The starting design is a 90-residue helical minibinder against an HPt domain-containing protein from Roseibaca ekhonensis.

Target: MVGPEHQMALLEQVRADLRRCSEVFDTSLERAPADRELPLLCSAAHEVKGLAATIGASGLVDIAKQVERACTDQDATALSLLLPDIAQRTGLTAQSIADMVQAT

Starting binder: SKIEELYQKVLEAVPEEDRFEVQLMFMALFKKLKKLVKEARESGTEEDKQKARDYLEKRRRQIKQLYPEQKEELDELFDAIKEKVEEELS

Predicted starting complex, target first:
Amino acid sequence: MVGPEHQMALLEQVRADLRRCSEVFDTSLERAPADRELPLLCSAAHEVKGLAATIGASGLVDIAKQVERACTDQDATALSLLLPDIAQRTGLTAQSIADMVQAT
Amino acid sequence: SKIEELYQKVLEAVPEEDRFEVQLMFMALFKKLKKLVKEARESGTEEDKQKARDYLEKRRRQIKQLYPEQKEELDELFDAIKEKVEEELS
């Protein structure tokens, strides 16, 4: 059994990683579709998929899979529809973890 | 309580695959909001009271943006939460 301080360190790492990925998505949204860095987006979505699975966030896993596929397929239209959603979900998940840690 | 009943209605209305995510969001919200209200009651300052209100409104906006199809359920829940916060801060 992992002790309380190790659980908090794990949650803080998950929060920090989710925040970083959210920033990658936000930055990509500020660019024209042709200027997006698809390998970076794919890597961020892959990371979100693993982090979300770790905490049981099945909805976030599902959208992260869709973003990964859109990057692989170089589907700019799909990415334009998906990026706002994954950015918002990833960001709010990170913020919720932060709120829980701070209130503890 | 009324808030618990409305919260359960929200959980039943969101897609099942999102239920844990929504539970995390609201668990964090209730915990942080309770702390902010306690601090505002202890200090009595309008600054701290406004911090609690601003936090609630920001989370209301963010969650409703993610779940527009559950706007009615979310509005009922957040209205009840807001009413209780204002009662506690008065």

The binder lies on the target with its second and third helices. Helix 2 runs from the target's Ile55–Asp62 segment to its C-terminal end, while helix 3 meets target Gln88, Arg89, Leu92, Gln95 and Asp99. All structures here are computed, and effects on binding come from scoring those models rather than from measurement. Each mutant is made from, and compared with, the best design so far, called the reference. Changes always refer to the binder.

## Mutant 1: M25Q, Q65E

Met25 in helix 2 rests on target Leu92, and Gln65 in helix 3 on target Gln88. The mutant ranks far worse, with no reliable bound structure. Putting a polar group against leucine may be costly, but the two changes cannot be separated.

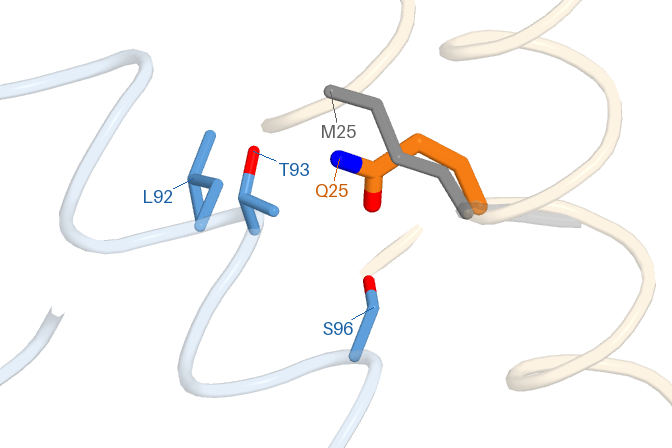
M25Q near target Leu92, Thr93 and Ser96, with the old side chain gray, the new one orange and target residues blue. Each close-up shows one of several predicted models, with close polar atoms joined by dashes; the text goes by what most predictions agree on, which may be fewer bonds.

## Mutant 2: K31N, Q62L

Lys31 touches target Ala103 and hydrogen-bonds to Thr104, while Gln62 leans on target Leu92. Together the changes are predicted to be very damaging. The model cannot place the binder confidently, so the cause is unclear, though asparagine may lack the necessary reach.

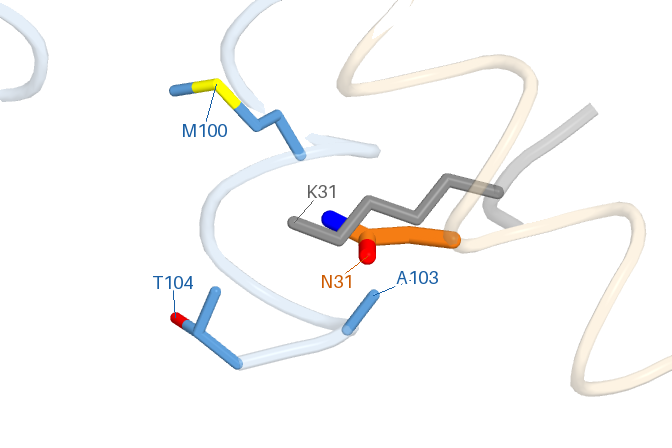
K31N beside target Met100, Ala103 and Thr104.

## Mutant 3: K32Q

Lys32 lies against target Asp99, forms a salt bridge with it and hydrogen-bonds to Gln102. Predicted affinity is lower with glutamine. Gln32 still touches Asp99, but both polar bonds go, as does binder Lys35's bond to the target Gln102 backbone. Glutamine seems to offer nothing in exchange.

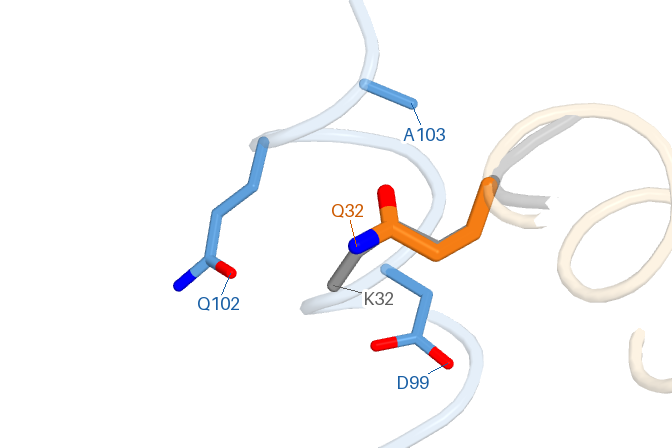
K32Q with target Asp99, Gln102 and Ala103.

## Mutant 4: K32M

The same lysine, bonded to target Asp99 and Gln102, now becomes methionine. This ranks better and becomes the reference. Met32 packs against both residues, and binder Glu17 and Phe20 gain contact with target Gly59 and Ala57, respectively. A long nonpolar side chain apparently more than repays the lost salt bridge.

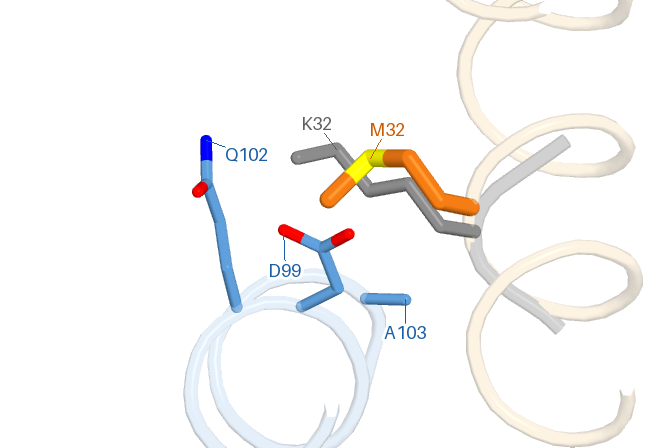
K32M with target Asp99, Gln102 and Ala103.

## Mutant 5: D18L, L66A

Asp18 makes a salt bridge with target Arg89, and Leu66 covers target Gln88 and Arg89. The pair is expected to hurt. Both replacements only graze the target, and binder Tyr67 loses its hydrogen bond to Arg89. A looser hold on that arginine is the likely cost.

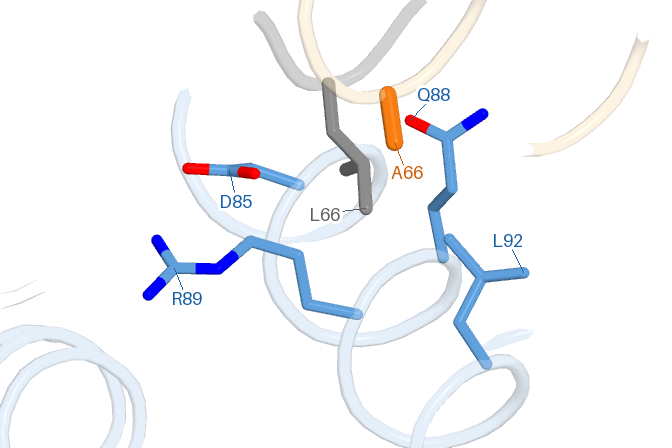
L66A near target Asp85, Gln88, Arg89 and Leu92.

## Mutant 6: A28G, M32K, I63L, K71A

Ala28 sits on target Ser96 and Met100, and Met32 on Asp99 and Gln102. Ile63 brushes target Leu92, and Lys71 has no stable contact. By the model, this mutant is less likely to bind. Gly28 makes little contact, Lys32 packs only against Asp99, and the contacts gained with Met32 disappear. Undoing K32M could account for the drop.

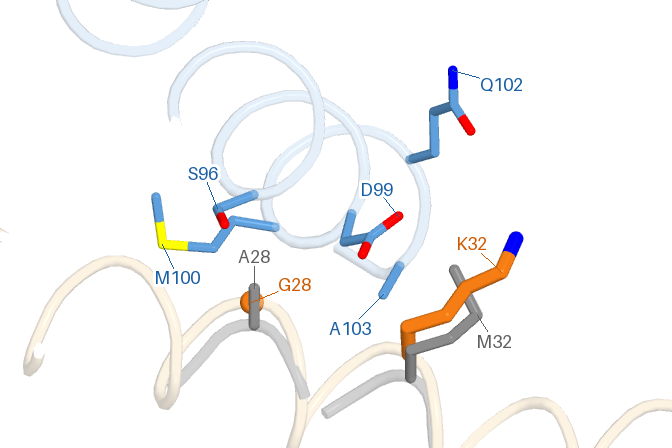
A28G and M32K along target Ser96, Asp99, Met100, Gln102 and Ala103.

## Mutant 7: M25Q, A28G, M32K, L66F

The original side chains contact target Leu92 (Met25), Ser96 and Met100 (Ala28), Asp99 and Gln102 (Met32), and Gln88 and Arg89 (Leu66). Predicted affinity is much lower, and no dependable complex emerges. Disturbing so much packing at once leaves no single culprit.

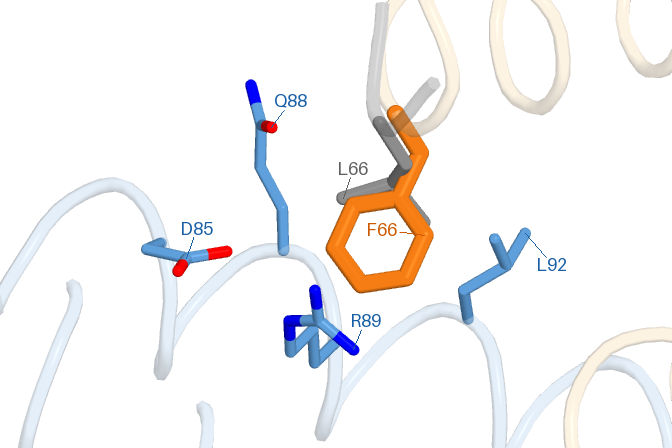
L66F near target Asp85, Gln88, Arg89 and Leu92.

## Mutant 8: L66W

Leu66, against target Gln88 and Arg89, becomes tryptophan. This change alone is predicted to be severely damaging. There is no trustworthy binding mode to inspect, but the large, rigid ring probably cannot fit where leucine does.

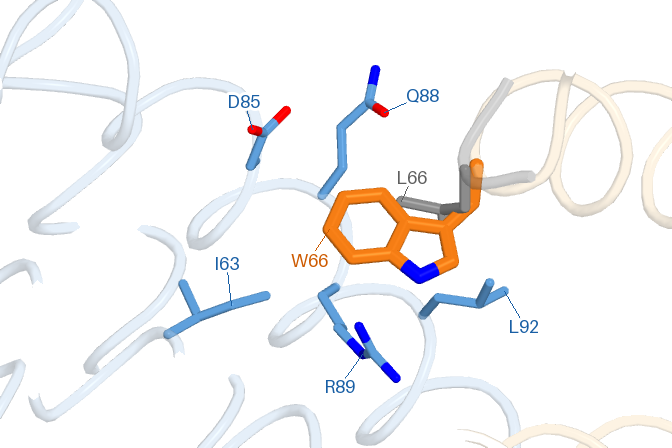
L66W among target Ile63, Asp85, Gln88, Arg89 and Leu92.

## Mutant 9: E21Q, K31W, R59W, Y67G

Glu21 lies on target Ala57 and bonds to the Gly59 and Leu60 backbone. Lys31 touches target Ala103, Arg59 pairs with Asp99, and Tyr67 bonds to Arg89. The combination ranks far worse. Gln21 switches to target Arg89 and Thr93, and Gly67 loses contact. Trp31 finds target Met100 and Thr104, and Trp59 finds Ser96 and hydrogen-bonds to Asp99. These gains apparently cannot replace the backbone bonds and salt bridge.

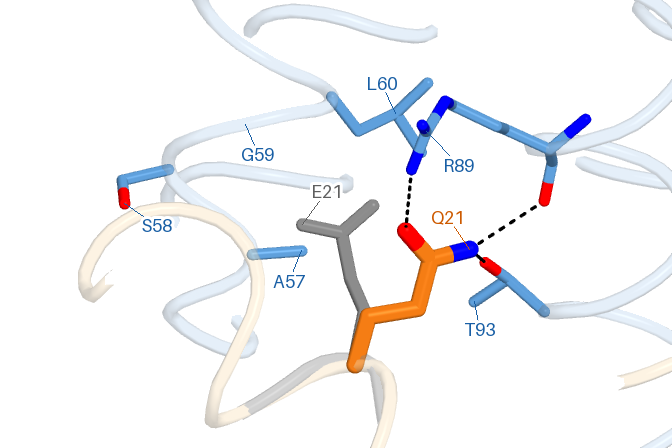
E21Q between target Ala57–Leu60 and target Arg89 and Thr93.

## Mutant 10: D18R, L24F, A28M, I63V

Asp18 pairs with target Arg89, Leu24 and Ala28 meet Ser96, Ala28 also touches Met100, and Ile63 skims Leu92. The model finds this mutant far less likely to bind and gives no convincing placement. Arg18 could repel target Arg89, and the larger residues at 24 and 28 could crowd the target helix.

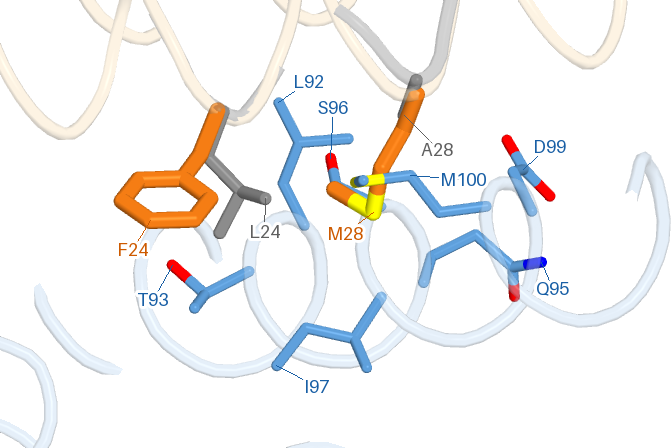
L24F and A28M laid onto the earlier design's pose, near target Leu92, Ser96, Ile97 and Met100.

## Mutant 11: E17Q, R59H

Glu17 makes a backbone hydrogen bond with target Gly59 but sits near the like-charged Asp62. Arg59 forms a salt bridge with target Asp99. These changes are expected to hurt badly. Gln17 keeps the Gly59 contacts without the repulsion, whereas His59 hardly reaches Asp99. That points toward the lost salt bridge, though neither change is tested alone.

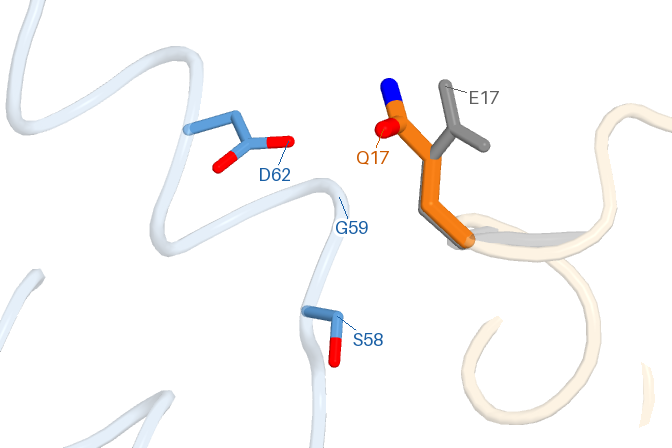
E17Q beside target Ser58, Gly59 and Asp62.

## Mutant 12: F20Y, L24A, K35Q, L66E

Phe20 covers target Ile55–Ala57, Leu24 touches Ser96, Lys35 touches Ala103, and Leu66 meets Gln88 and Arg89. The result ranks much worse, and its docking is uncertain. Lost hydrophobic packing at 24 and 66 is one plausible cause.

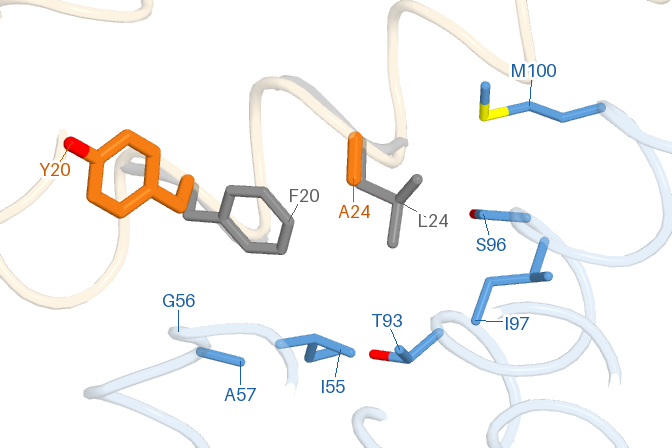
F20Y and L24A laid onto the earlier design's pose, near target Ile55–Ala57, Ser96 and Met100.

## Mutant 13: E17K, F20I

Glu17 holds target Gly59 next to the acidic Asp62, and Phe20 spans target Ile55–Ala57. The pair is predicted to be advantageous and becomes the reference. Lys17 keeps the Gly59 contacts and makes a salt bridge with Asp62. Ile20 packs only against target Gly56, while binder Glu21 gains a salt bridge with target Arg89. Turning repulsion into attraction is a natural explanation, although F20I may contribute.

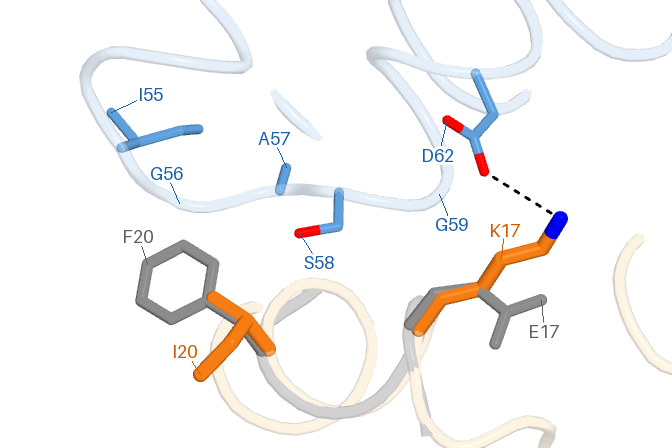
E17K and F20I along target Ile55–Gly59 and Asp62.

## Mutant 14: K17R, E21N, R59W, L66Q

Lys17 pairs with target Asp62, and Arg59 with Asp99. Glu21 binds the target Gly59–Leu60 backbone and Arg89, and Leu66 rests on Gln88 and Arg89. Predicted affinity falls sharply. Arg17 preserves its contacts, but Asn21 retains only target Ala57. Trp59 gains packing and Gln66 bonds to target Asp85, which seems poor compensation for losing the salt bridges at 21 and 59.

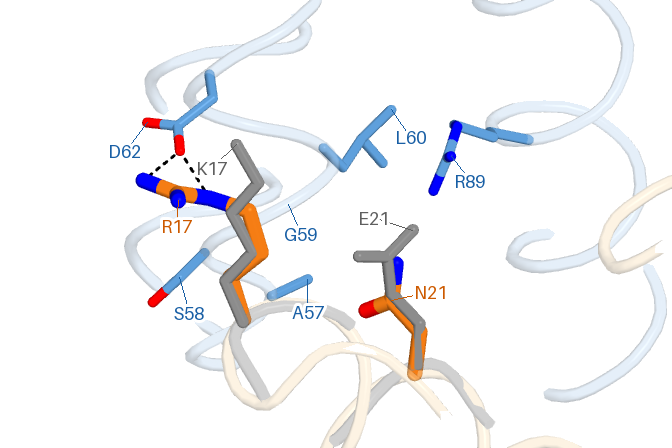
K17R and E21N near target Ala57–Leu60, Asp62 and Arg89.

## Mutant 15: E21Q, K35E

Glu21 links the target Gly59–Leu60 backbone to Arg89, and Lys35 touches target Ala103. This mutant ranks far below the reference. Gln21 again leaves that backbone, bonding to Arg89 and Thr93, and Glu35 makes no lasting contact. The site probably needs a carboxylate at 21, though K35E may share the blame.

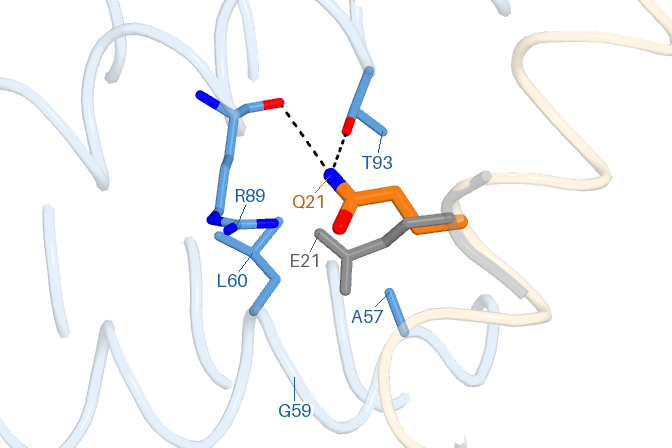
E21Q with target Ala57, Gly59, Leu60, Arg89 and Thr93.

## Mutant 16: L66F

Phenylalanine alone replaces Leu66, over target Gln88 and Arg89. Binding is much less likely, by the model. Phe66 adds packing on target Leu92 and a backbone hydrogen bond to Arg89. However, binder Asp18 loses its salt bridge with Arg89, and binder Glu21 lets go of target Leu60. The ring seems to gain local contact by displacing more valuable interactions.

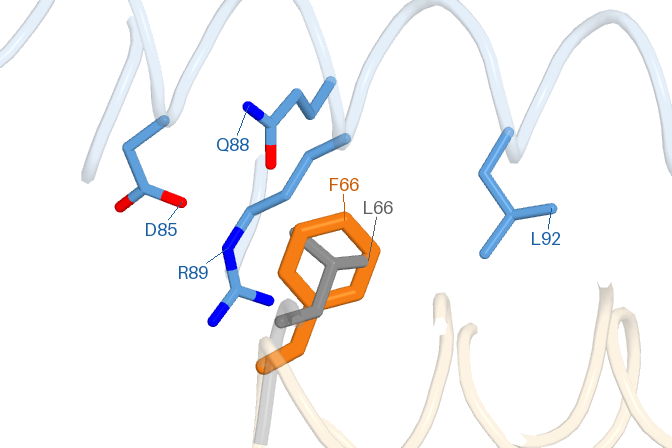
L66F against target Asp85, Gln88, Arg89 and Leu92.

## Mutant 17: D18S, L24F, K35R, I63M

Asp18 pairs with target Arg89, Leu24 touches Ser96, Lys35 touches Ala103, and Ile63 grazes Leu92. The set ranks worse. Phe24 extends to target Ile97 and Met100, Arg35 bonds to the Gln102 backbone, and Met63 remains marginal. Ser18 gives up the salt bridge, which may outweigh the gains.

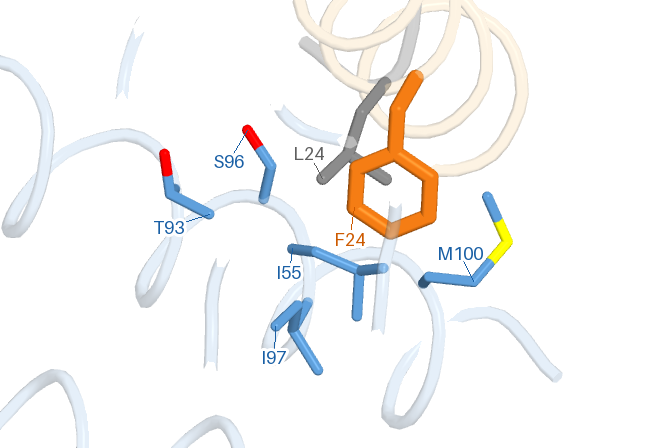
L24F near target Ile55, Thr93, Ser96, Ile97 and Met100.

## Mutant 18: L24F, K31V, R59F, I63K

Leu24 meets target Ser96, and Lys31 lies along Met100, Ala103 and Thr104. Arg59 pairs with target Asp99, and Ile63 brushes Leu92. These changes are predicted to be highly damaging, leaving no credible complex. Removing Arg59 is again a suspect, but nothing isolates it.

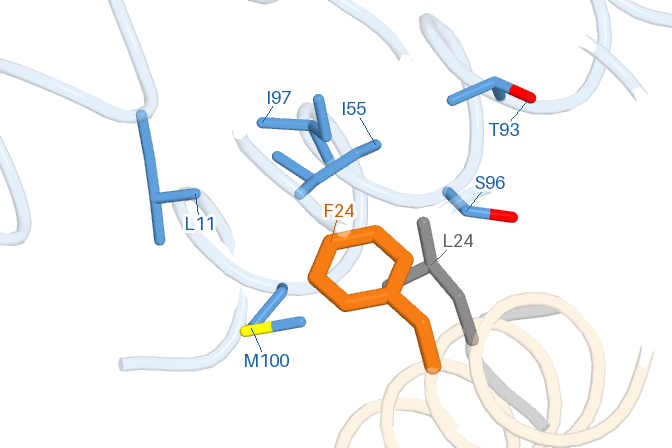
L24F among target Leu11, Ile55, Thr93, Ser96, Ile97 and Met100.

## Mutant 19: L24I, A28G, K31M, L33A

Leu24 and Ala28 sit on target Ser96, with Ala28 also on Met100. Lys31 contacts target Met100 and Ala103 and bonds to Thr104, while Leu33 has no stable contact. Predicted affinity is higher, making this the reference. Ile24 shifts onto target Ile55, Met31 packs against Met100 and Ala103, and Gly28 makes only light contact. Binder Lys17 adds a backbone bond to target Ser58, and Ile20 reaches Ala57. Better nonpolar matching may explain the gain, but no single change can claim it.

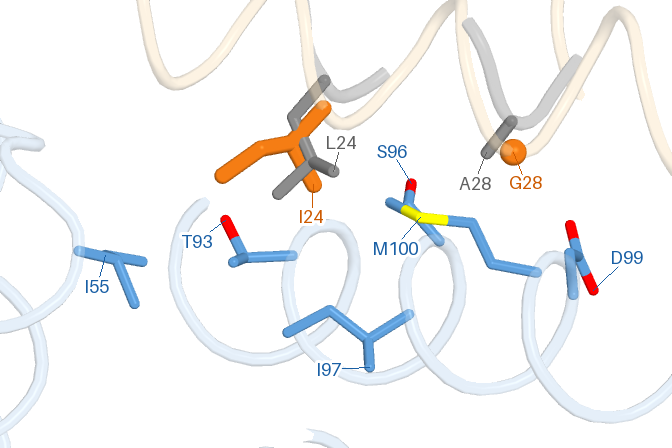
L24I and A28G near target Ile55, Ser96, Asp99 and Met100.

## The resulting design

Mutant 19 is the best overall, carrying K32M, E17K, F20I, L24I, A28G, K31M and L33A. It ranks far better than the start, with a confidently predicted interface.

Final binder: SKIEELYQKVLEAVPEKDRIEVQIMFMGLFMMAKKLVKEARESGTEEDKQKARDYLEKRRRQIKQLYPEQKEELDELFDAIKEKVEEELS

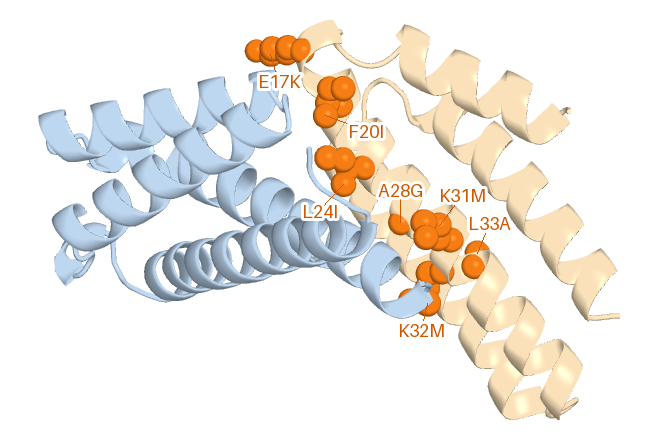
The final complex, with the target pale blue, the binder pale orange and side chains that differ from the start as orange spheres.

## What this target wants

The predictions favor matched charges: binder Lys17 facing target Asp62, Asp18 and Glu21 facing Arg89, and Arg59 facing Asp99. Glu21 also holds the target Leu60 backbone, while binder Tyr67 and Tyr55 hydrogen-bond to Arg89 and Asp99, respectively. Every mutant replacing Asp18, Glu21 or Arg59 ranks worse, though always with other changes present.

Around these, the models favor aliphatic side chains: isoleucines at binder 20 and 24 against target Ile55–Ala57, Met25 on Leu92, Met31 on Met100 and Ala103, Met32 on Asp99, and Leu66 on Arg89. Position 28 is small in every improved design.

The clearest things to avoid are phenylalanine or tryptophan at 66 and glutamine at 32, each predicted to hurt on its own. A polar residue at 25 and an acid at 17 also look unfavorable, on less direct evidence.